Antibody Fv design against a CBS domain-containing protein from Streptosporangiaceae

Target (residues written without a prefix): MLVREVMTAPVVTVPRTWTATQAVRLLCEKDITAAPVVDESGRMIGIVSEMDLLRGELEADPRAYLHFAAASDARPALEVEEVMTPNVKTVREDTDVLELVELLVTMGMKSVPVVRGDELVGIVSRRDLMRMLAAGGDDADQ

Starting Fv (heavy chain H: and light chain L:, each numbered sequentially): VH: EVKLQESGPSLVKPSQTLSLTCSVTGDSVTTSSWSWIRQFPGNRLEYMGFVSKDGSTYYNPSLKSRISITRDTSKNQYYLDLNSVTTEDTAVYYCANRFLEYWGQGTTVTVSS VL: DIELTQSPATLSVTPGNSVSISCRASQSGSGSNASLYVFWYQQKSHESPRLLIKYLNELESGIPSRFSGSGSGTDFTLSINSVETEDLAVYFCQQRVLRRTTFGGGTKLEIK

In silico complex, binder last:
Amino acid sequence: MLVREVMTAPVVTVPRTWTATQAVRLLCEKDITAAPVVDESGRMIGIVSEMDLLRGELEADPRAYLHFAAASDARPALEVEEVMTPNVKTVREDTDVLELVELLVTMGMKSVPVVRGDELVGIVSRRDLMRMLAAGGDDADQ
Amino acid sequence: EVKLQESGPSLVKPSQTLSLTCSVTGDSVTTSSWSWIRQFPGNRLEYMGFVSKDGSTYYNPSLKSRISITRDTSKNQYYLDLNSVTTEDTAVYYCANRFLEYWGQGTTVTVSS
Amino acid sequence: DIELTQSPATLSVTPGNSVSISCRASQSGSGSNASLYVFWYQQKSHESPRLLIKYLNELESGIPSRFSGSGSGTDFTLSINSVETEDLAVYFCQQRVLRRTTFGGGTKLEIK
């Protein structure tokens, strides 16, 4: 079974120039937990997750909970490039799913971007693997 | 493709305000965030601050009472003002994008009577 | 607040030999990703700094593969394998912790 058979495509991405707030809205709108961050040429430079966005907000200004209006007026919005996880491992679309399981389960990655050459073509989450396993369980005879 | 060019006086007297301009080509001052950095004699670099794409600013705490970074969207320029300078502010001043990928050539400013 | 200490301050090397430059943060940055927000710059005489390594270990486009970055926690390293004469420069580490940016003191690489 190949990665392209379980991946989500097309991939939802976040431009590097977006604010963390814009990224939060996109993740919520699409009901996803992470998205690749891309530069002006569409090249992936990182991945941003819900946890990255939450940690970034709290660590940037822990007092924000106490002084929302004043803190917001005084400081720049966080950009996704300030909070994302760089150095993202990828897999090819024609890779065996077993390699994907190592990245998602053993190494603890939340999502793995899928590439064809340098082109981002999909993404796979642990949820995609769970859906695959659930479908295979239904097809237990024959 | 993105080019940054510093301009301003090369000599400023103590207690005056140092004012520099960065002209940006190949990008817009409203779609990205833009920084000022300075380099002292002896090579030490100091990050001074940035103006965000929404116009808000962040300043190095060591400079916060003296520094102002502003922009003019119609000219596609952003500016550094450093108040109450002393000879210790003598440095090469660079403009750069927020994440320091593109740097200007730098402009030398000497603070002297 | 975080200070970056580079060592050594000056290196002399014969072309073809390899060198390493150390950068140490005085404490861990806030955030789980702080050790990945490490950057290395090369500055040749009369030039502005040039980005070499981004995000700890990613080579910037157009930079020779003899340059590499590594590290974890508070300890970071720039390695130059088989130094060439054009590598004569001052090298700076830089760490970004959210909005804050800090540079190391620099390392002069001299060619024998």

All structures and binding effects described here are computed predictions, and none was measured.

1. The first candidate combined H:F50D, H:S52I and L:R99V. H:Phe50 and H:Ser52 in CDR-H2 had rested against Pro76, while L:Arg99 in CDR-L3 had hydrogen-bonded to the Pro76 backbone, touched Leu78 and lain near the like-charged Arg75. The candidate was predicted to bind far worse than the starting design, which remained the working design. No reliable placement on the target emerged. Putting a charge beside the proline ring and removing a backbone hydrogen bond were both plausible costs, but their effects could not be separated.

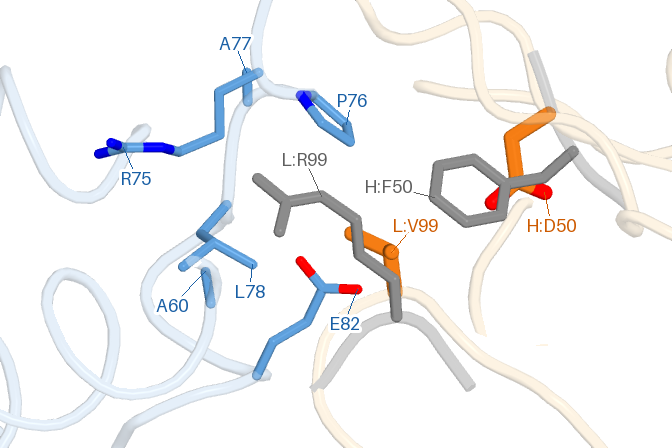
L:R99V and H:F50D near Arg75, Pro76 and Leu78, with old side chains in gray, new ones in orange and target residues in blue. Throughout, dashed lines are the polar contacts of just the one model drawn; the text counts only contacts that most of the models share.

2. H:S52V altered just the serine beside Pro76. Predicted binding was essentially unchanged, and the replacement was not kept. The valine leaned against Glu79 instead, and H:Arg98 gained a salt bridge to that glutamate. The position apparently had room for a small branched side chain.

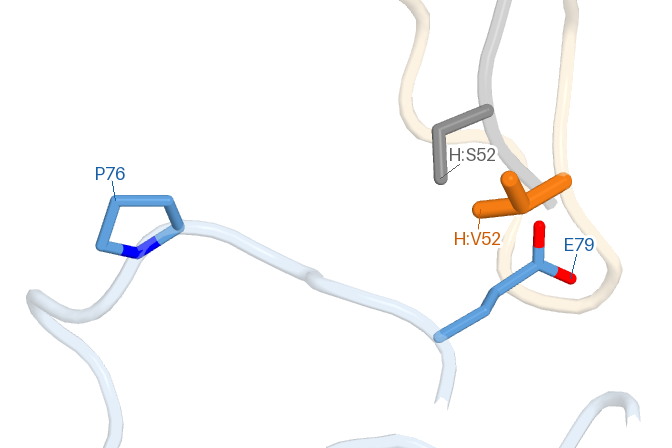
H:S52V with Pro76 and Glu79.

3. H:R98M, L:S32G and L:Y37S came together. H:Arg98 in CDR-H3 had formed a salt bridge with Glu82. In CDR-L1, L:Ser32 had hydrogen-bonded to Arg55, and L:Tyr37 had lain against Glu82 while bonding to the backbone from Glu82 to Met84. The set was predicted to destabilize the complex severely and was discarded. The binding geometry was too uncertain to read, but losing charge pairing and hydrogen bonds at once probably removed too much support.

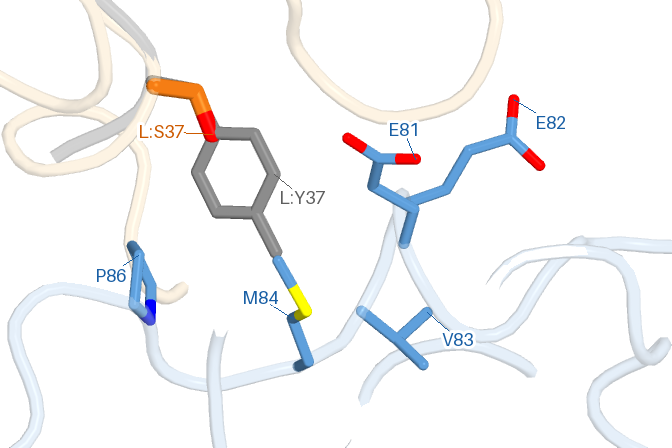
L:Y37S, laid onto the earlier design's pose, beside the target stretch from Glu81 to Pro86.

4. This candidate paired H:D54R with L:Y55W. H:Asp54 had no persistent target contact, whereas L:Tyr55 in CDR-L2 lay against Glu81, Met84 and Pro86, hydrogen-bonded to Glu81 and used its backbone to bond to Asn87. Much worse binding was predicted, so the working design stood. With no dependable pose, the cause stayed open: tryptophan may have been too bulky for the tyrosine's site, or the charge reversal in CDR-H2 may have mattered.

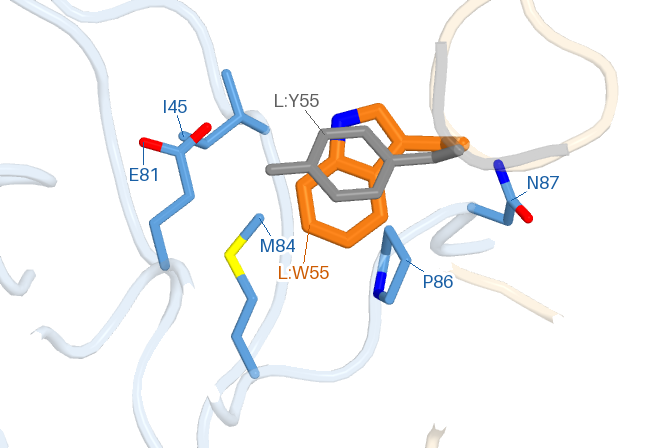
L:Y55W, laid onto the earlier design's pose, among Ile45, Glu81, Met84, Pro86 and Asn87.

5. H:F50L exchanged the aromatic ring against Pro76 for an aliphatic side chain. It was predicted to destabilize the complex and was dropped. Leucine made no lasting target contact, and L:Arg99 lost both its bond to the Pro76 backbone and its proximity to Arg75. Aromatic faces stack well on proline, which suggested that this site needed the ring's shape and reach as well as hydrophobicity.

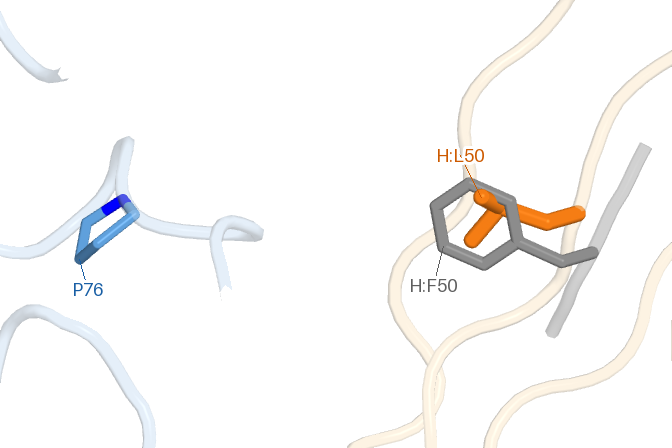
H:F50L beside Pro76.

6. L:S30G removed a CDR-L1 side chain that had touched Glu59. The candidate was predicted to bind about as well as the working design and was not adopted. Glycine only grazed Glu59, so the serine's contact seemed to contribute little.

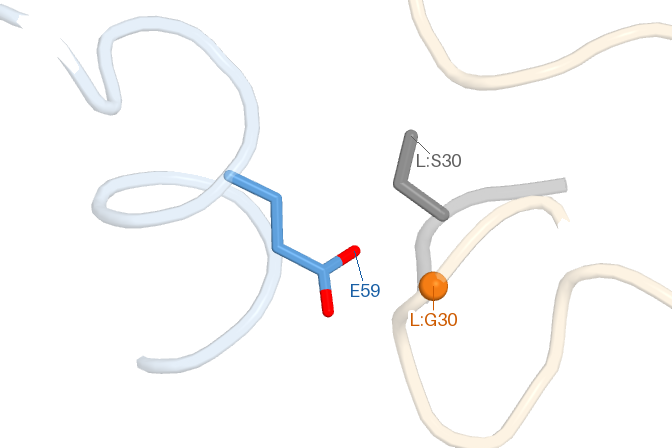
L:S30G beside Glu59.

7. H:D54T replaced the CDR-H2 aspartate that made no sustained contact with the target. Predicted stability stayed level, and aspartate was retained. Threonine did not engage the target either, suggesting that the negative charge here was dispensable.

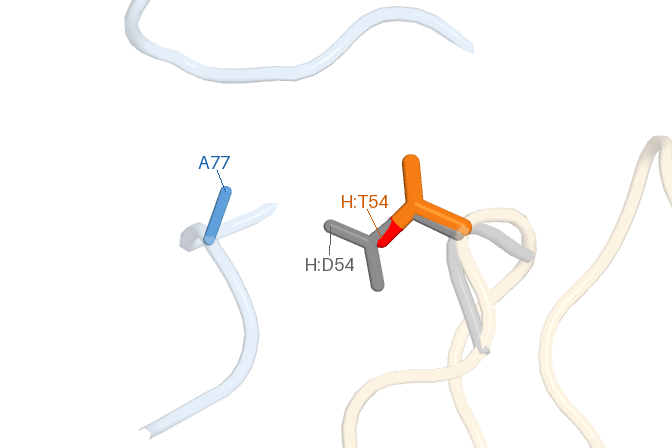
H:D54T near Ala77.

8. L:E58D shortened a CDR-L2 glutamate that only brushed Asn87. No appreciable change in binding was predicted, and the working design stayed. Aspartate kept the charge and the same marginal contact, which probably explained the tolerance. L:Asn33 gained a hydrogen bond to Asp52 without evident benefit.

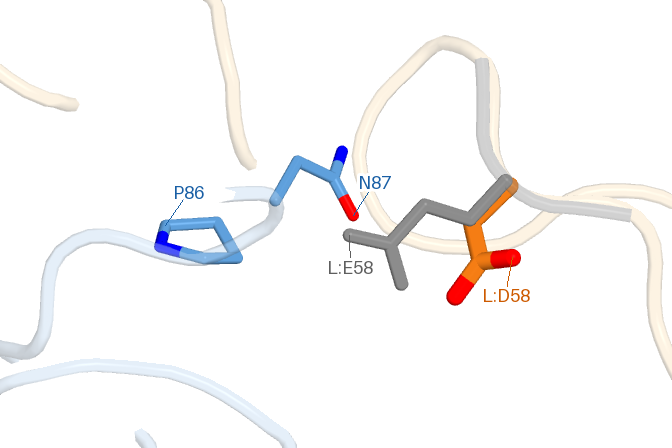
L:E58D with Pro86 and Asn87.

9. L:Y55L took away the tyrosine that bonded to Glu81 and Asn87 and covered Met84 and Pro86. The complex was predicted to be about equally stable, and the replacement was not carried forward. Leucine kept the Pro86 contact and the backbone bond to Asn87. Elsewhere, L:Asn33, L:Tyr37 and L:Leu98 gained contact with Thr85, Pro86 and Gly56, respectively, while the links from H:Ser33 to Glu79, H:Glu101 to Arg16 and L:Gly31 to Glu59 disappeared. New packing may have offset the lost polar interactions.

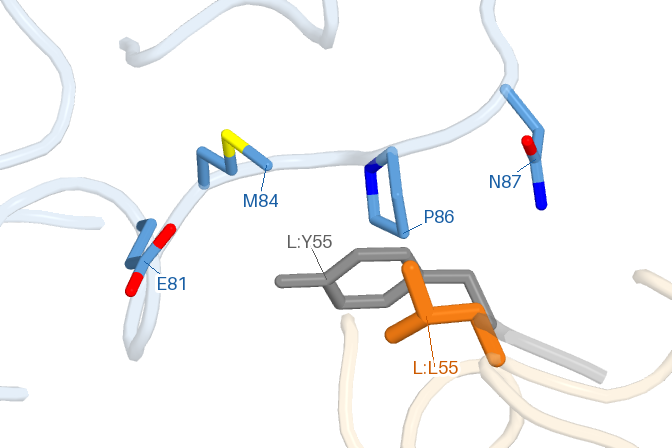
L:Y55L among Glu81, Met84, Pro86 and Asn87.

10. H:S33D and L:N57F each replaced a hydrogen-bonding residue: H:Ser33 in CDR-H1 had bonded to Glu79, and L:Asn57 in CDR-L2 to Asn87. The pair was predicted to bind worse and was set aside. Phenylalanine settled against Asn87, and H:Arg98 gained a salt bridge to Glu79, but the new aspartate also sat close to that glutamate. Repulsion between the carboxylates was a likely cost, although a penalty from phenylalanine could not be excluded.

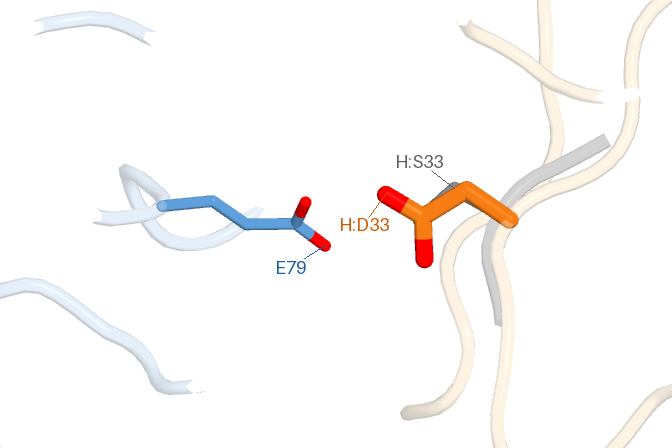
H:S33D beside Glu79.

11. L:L36N and L:N57L changed the CDR-L1 leucine against Pro86 and the asparagine bonded to Asn87. Their predicted net effect on binding was negligible, and neither was kept. L:Asn36 still touched Pro86, L:Leu57 rested on Asn87, and L:Leu98 lost contact with Ala60. Both replacements may have been neutral, or a gain from one may have cancelled a loss from the other.

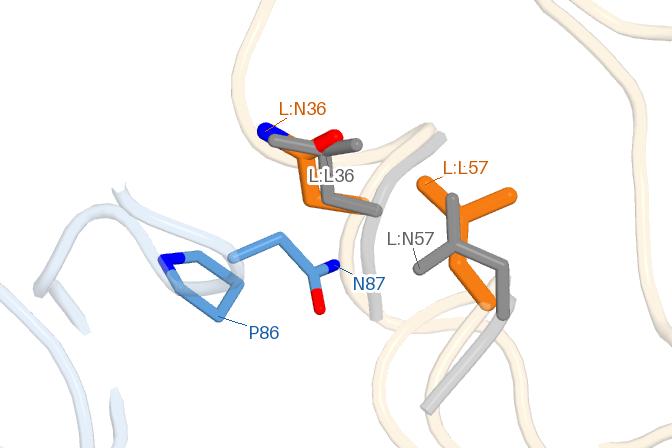
L:L36N and L:N57L with Pro86 and Asn87.

12. L:N57I replaced the same hydrogen-bonding partner of Asn87, with nothing else altered. It was predicted to stabilize the complex, and the candidate became the working design. Isoleucine traded the hydrogen bond for nonpolar contact with Asn87. A bond that competes with water can be worth less than a snug fit, and the branched shape may have suited this spot. The contacts alone did not explain the gain, since leucine and phenylalanine had also touched Asn87, though only in candidates carrying another replacement.

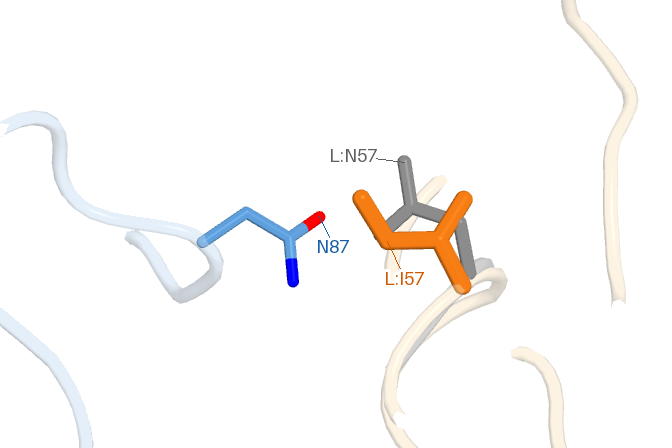
L:N57I beside Asn87.

13. H:R98K and L:G31Y were applied to the new working design. H:Arg98 had paired with Glu82, and L:Gly31 in CDR-L1 now only skimmed Arg55 and Glu59. Better binding was predicted, and both were carried forward. Lysine formed salt bridges with Glu79 as well as Glu82. Tyrosine spread across Arg55, Gly56, Glu59 and Val83 and hydrogen-bonded to the Val83 backbone. Either the broader charge pairing or the newly covered surface could have helped, and neither replacement was tested alone.

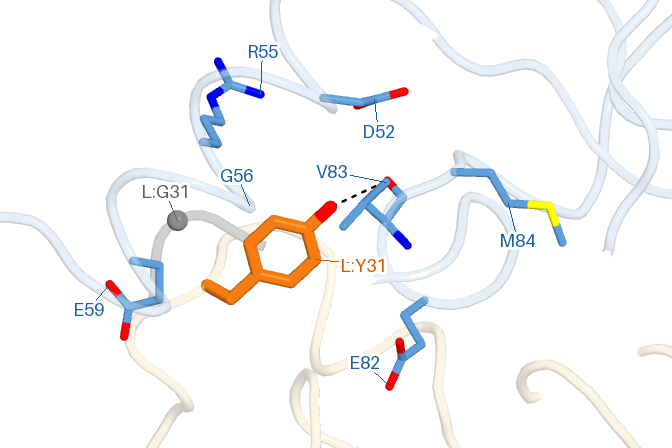
L:G31Y with Arg55, Gly56, Glu59, Val83 and nearby target residues.

14. This candidate carried L:L36T, L:Y37K and L:E58S. L:Leu36 had touched Pro86, and L:Tyr37 had lain against Glu82 and bonded to the backbone from Glu81 to Met84. L:Glu58 by now rested on Asn87, bonding to its side chain and backbone. Together they were predicted to destabilize the complex and were rejected. Threonine still met Pro86. Lysine reached it too, but kept backbone bonds only to Glu82 and Met84. Serine retained just the Asn87 side-chain bond, and L:Arg96 lost its bond to the Glu81 backbone. The thinner network of backbone hydrogen bonds was a plausible cause, though no single replacement could be blamed.

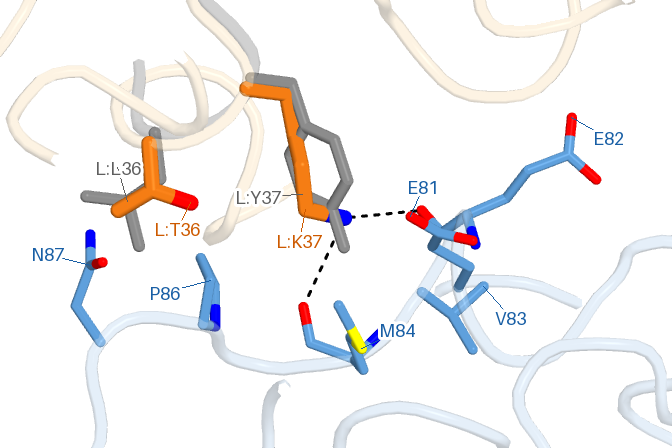
L:Y37K and L:L36T along the target stretch from Glu81 to Asn87.

15. H:F99Y added a hydroxyl to the CDR-H3 ring lying against Glu79, Glu81 and Glu82. The prediction was for similar binding, so the working design was unchanged. Tyrosine hydrogen-bonded to Glu79 and touched Arg16, Thr17 and Glu81. H:Lys53 engaged Thr17, H:Lys98 added contact with Glu79, and H:Glu101 no longer sat near the like-charged Glu81. However, L:Ser30 and L:Ser32 lost hydrogen bonds to Glu59 and Arg55, so gains and losses may have balanced.

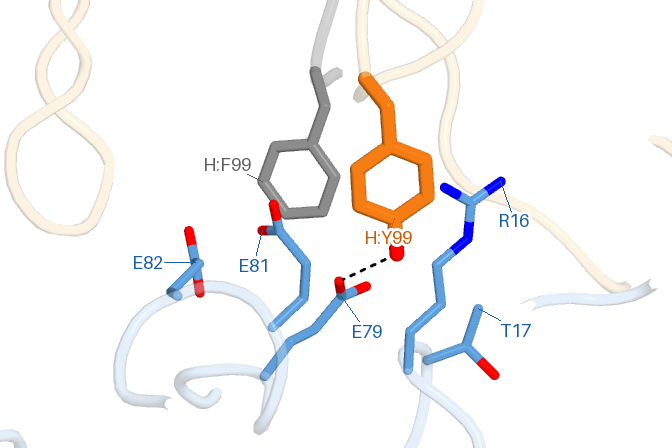
H:F99Y among Arg16, Thr17, Glu79, Glu81 and Glu82.

16. H:F99Y returned alongside H:S32T and H:T57V. H:Phe99 had lain against the same glutamates, H:Ser32 in CDR-H1 had no regular target contact, and H:Thr57 in CDR-H2 had glanced off Ala74 and Pro76. This combination was predicted to bind better and became the working design. Tyrosine again bonded to Glu79 and touched Arg16 and Glu81, with the same heavy-chain shifts as before, while bonds from L:Ser30 to Glu59 and L:Asn33 to the Val83 backbone were lost. H:Thr32 made only faint contact with Thr17 and Glu40, as did H:Val57 with Pro76. Because tyrosine alone had been neutral, the gain appeared to need one or both companions. Their contacts did not explain it, though they might have steadied the loops.

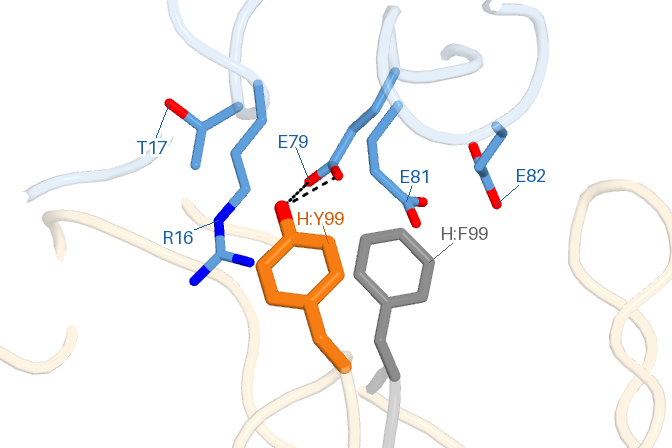
H:F99Y in the combined candidate, with Arg16, Thr17, Glu79, Glu81 and Glu82.

17. L:S32R and L:Y55R introduced positive charges. L:Ser32 now had only fleeting contact with Arg55, while L:Tyr55 still engaged Glu81, Met84, Pro86 and Asn87. The pair was predicted to destabilize the complex greatly and was not kept. L:Arg32 formed a salt bridge with Asp52 and a backbone bond to Glu59 but pressed against Arg55. L:Arg55 paired with Glu81 and held on to Pro86 and Asn87, but lost Met84 and approached Arg16. H:Lys98 also lost Glu79, and H:Glu101 again neared Glu81. Like-charge repulsion and disturbed contacts probably outweighed the new salt bridges.

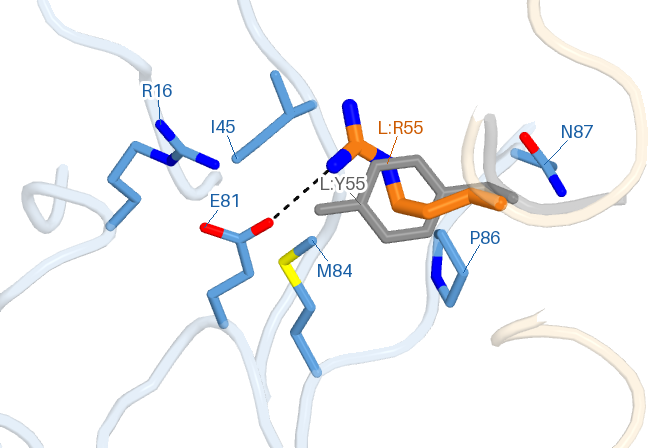
L:Y55R with Arg16, Glu81, Met84, Pro86 and Asn87.

The best design overall was candidate 16, carrying H:S32T, H:T57V, H:R98K, H:F99Y, L:G31Y and L:N57I. It was predicted to bind far better than the starting design, and its interface was modelled with confidence.

Final sequence: VH: EVKLQESGPSLVKPSQTLSLTCSVTGDSVTTTSWSWIRQFPGNRLEYMGFVSKDGSVYYNPSLKSRISITRDTSKNQYYLDLNSVTTEDTAVYYCANKYLEYWGQGTTVTVSS VL: DIELTQSPATLSVTPGNSVSISCRASQSGSYSNASLYVFWYQQKSHESPRLLIKYLIELESGIPSRFSGSGSGTDFTLSINSVETEDLAVYFCQQRVLRRTTFGGGTKLEIK

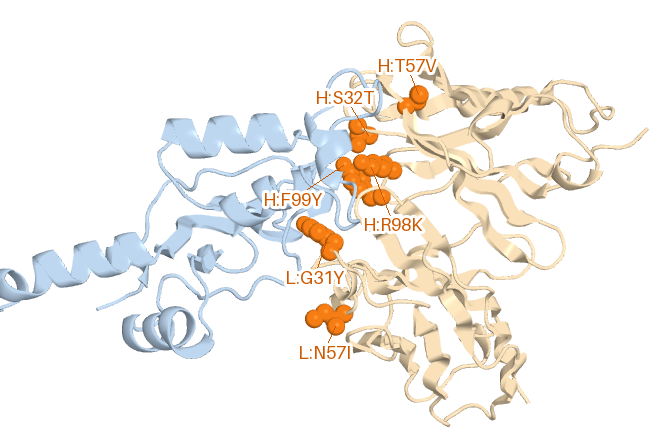
The whole final complex, with the target in pale blue, the binder in pale orange and side chains that differ from the start as orange spheres.

The predictions favored a binder that gripped the target from Pro76 to Asn87. Pro76 was best met by an aromatic ring at H:50, supported by H:Tyr58 and a backbone bond from L:Arg99. The acidic patch of Glu79, Glu81 and Glu82 suited a neutral hydrogen-bond donor at H:33, a positive side chain at H:98 and an aromatic ring at H:99, with L:Arg96 pairing with Glu81 and H:Glu101 with nearby Arg16. The backbone from Glu81 to Met84 was well served by tyrosines at L:31 and L:37. Near Pro86 and Asn87, the predictions favored tyrosine or leucine at L:55 and isoleucine at L:57.

They argued against removing the ring at H:50. Less certainly, since these replacements came in groups, they disfavored an acid beside Glu79, arginines beside Arg55 or Arg16, tryptophan at L:55 and loss of L:Tyr37. An added salt bridge or hydrogen bond did not by itself ensure better predicted binding, so each had to be weighed against neighboring charges and the contacts lost elsewhere.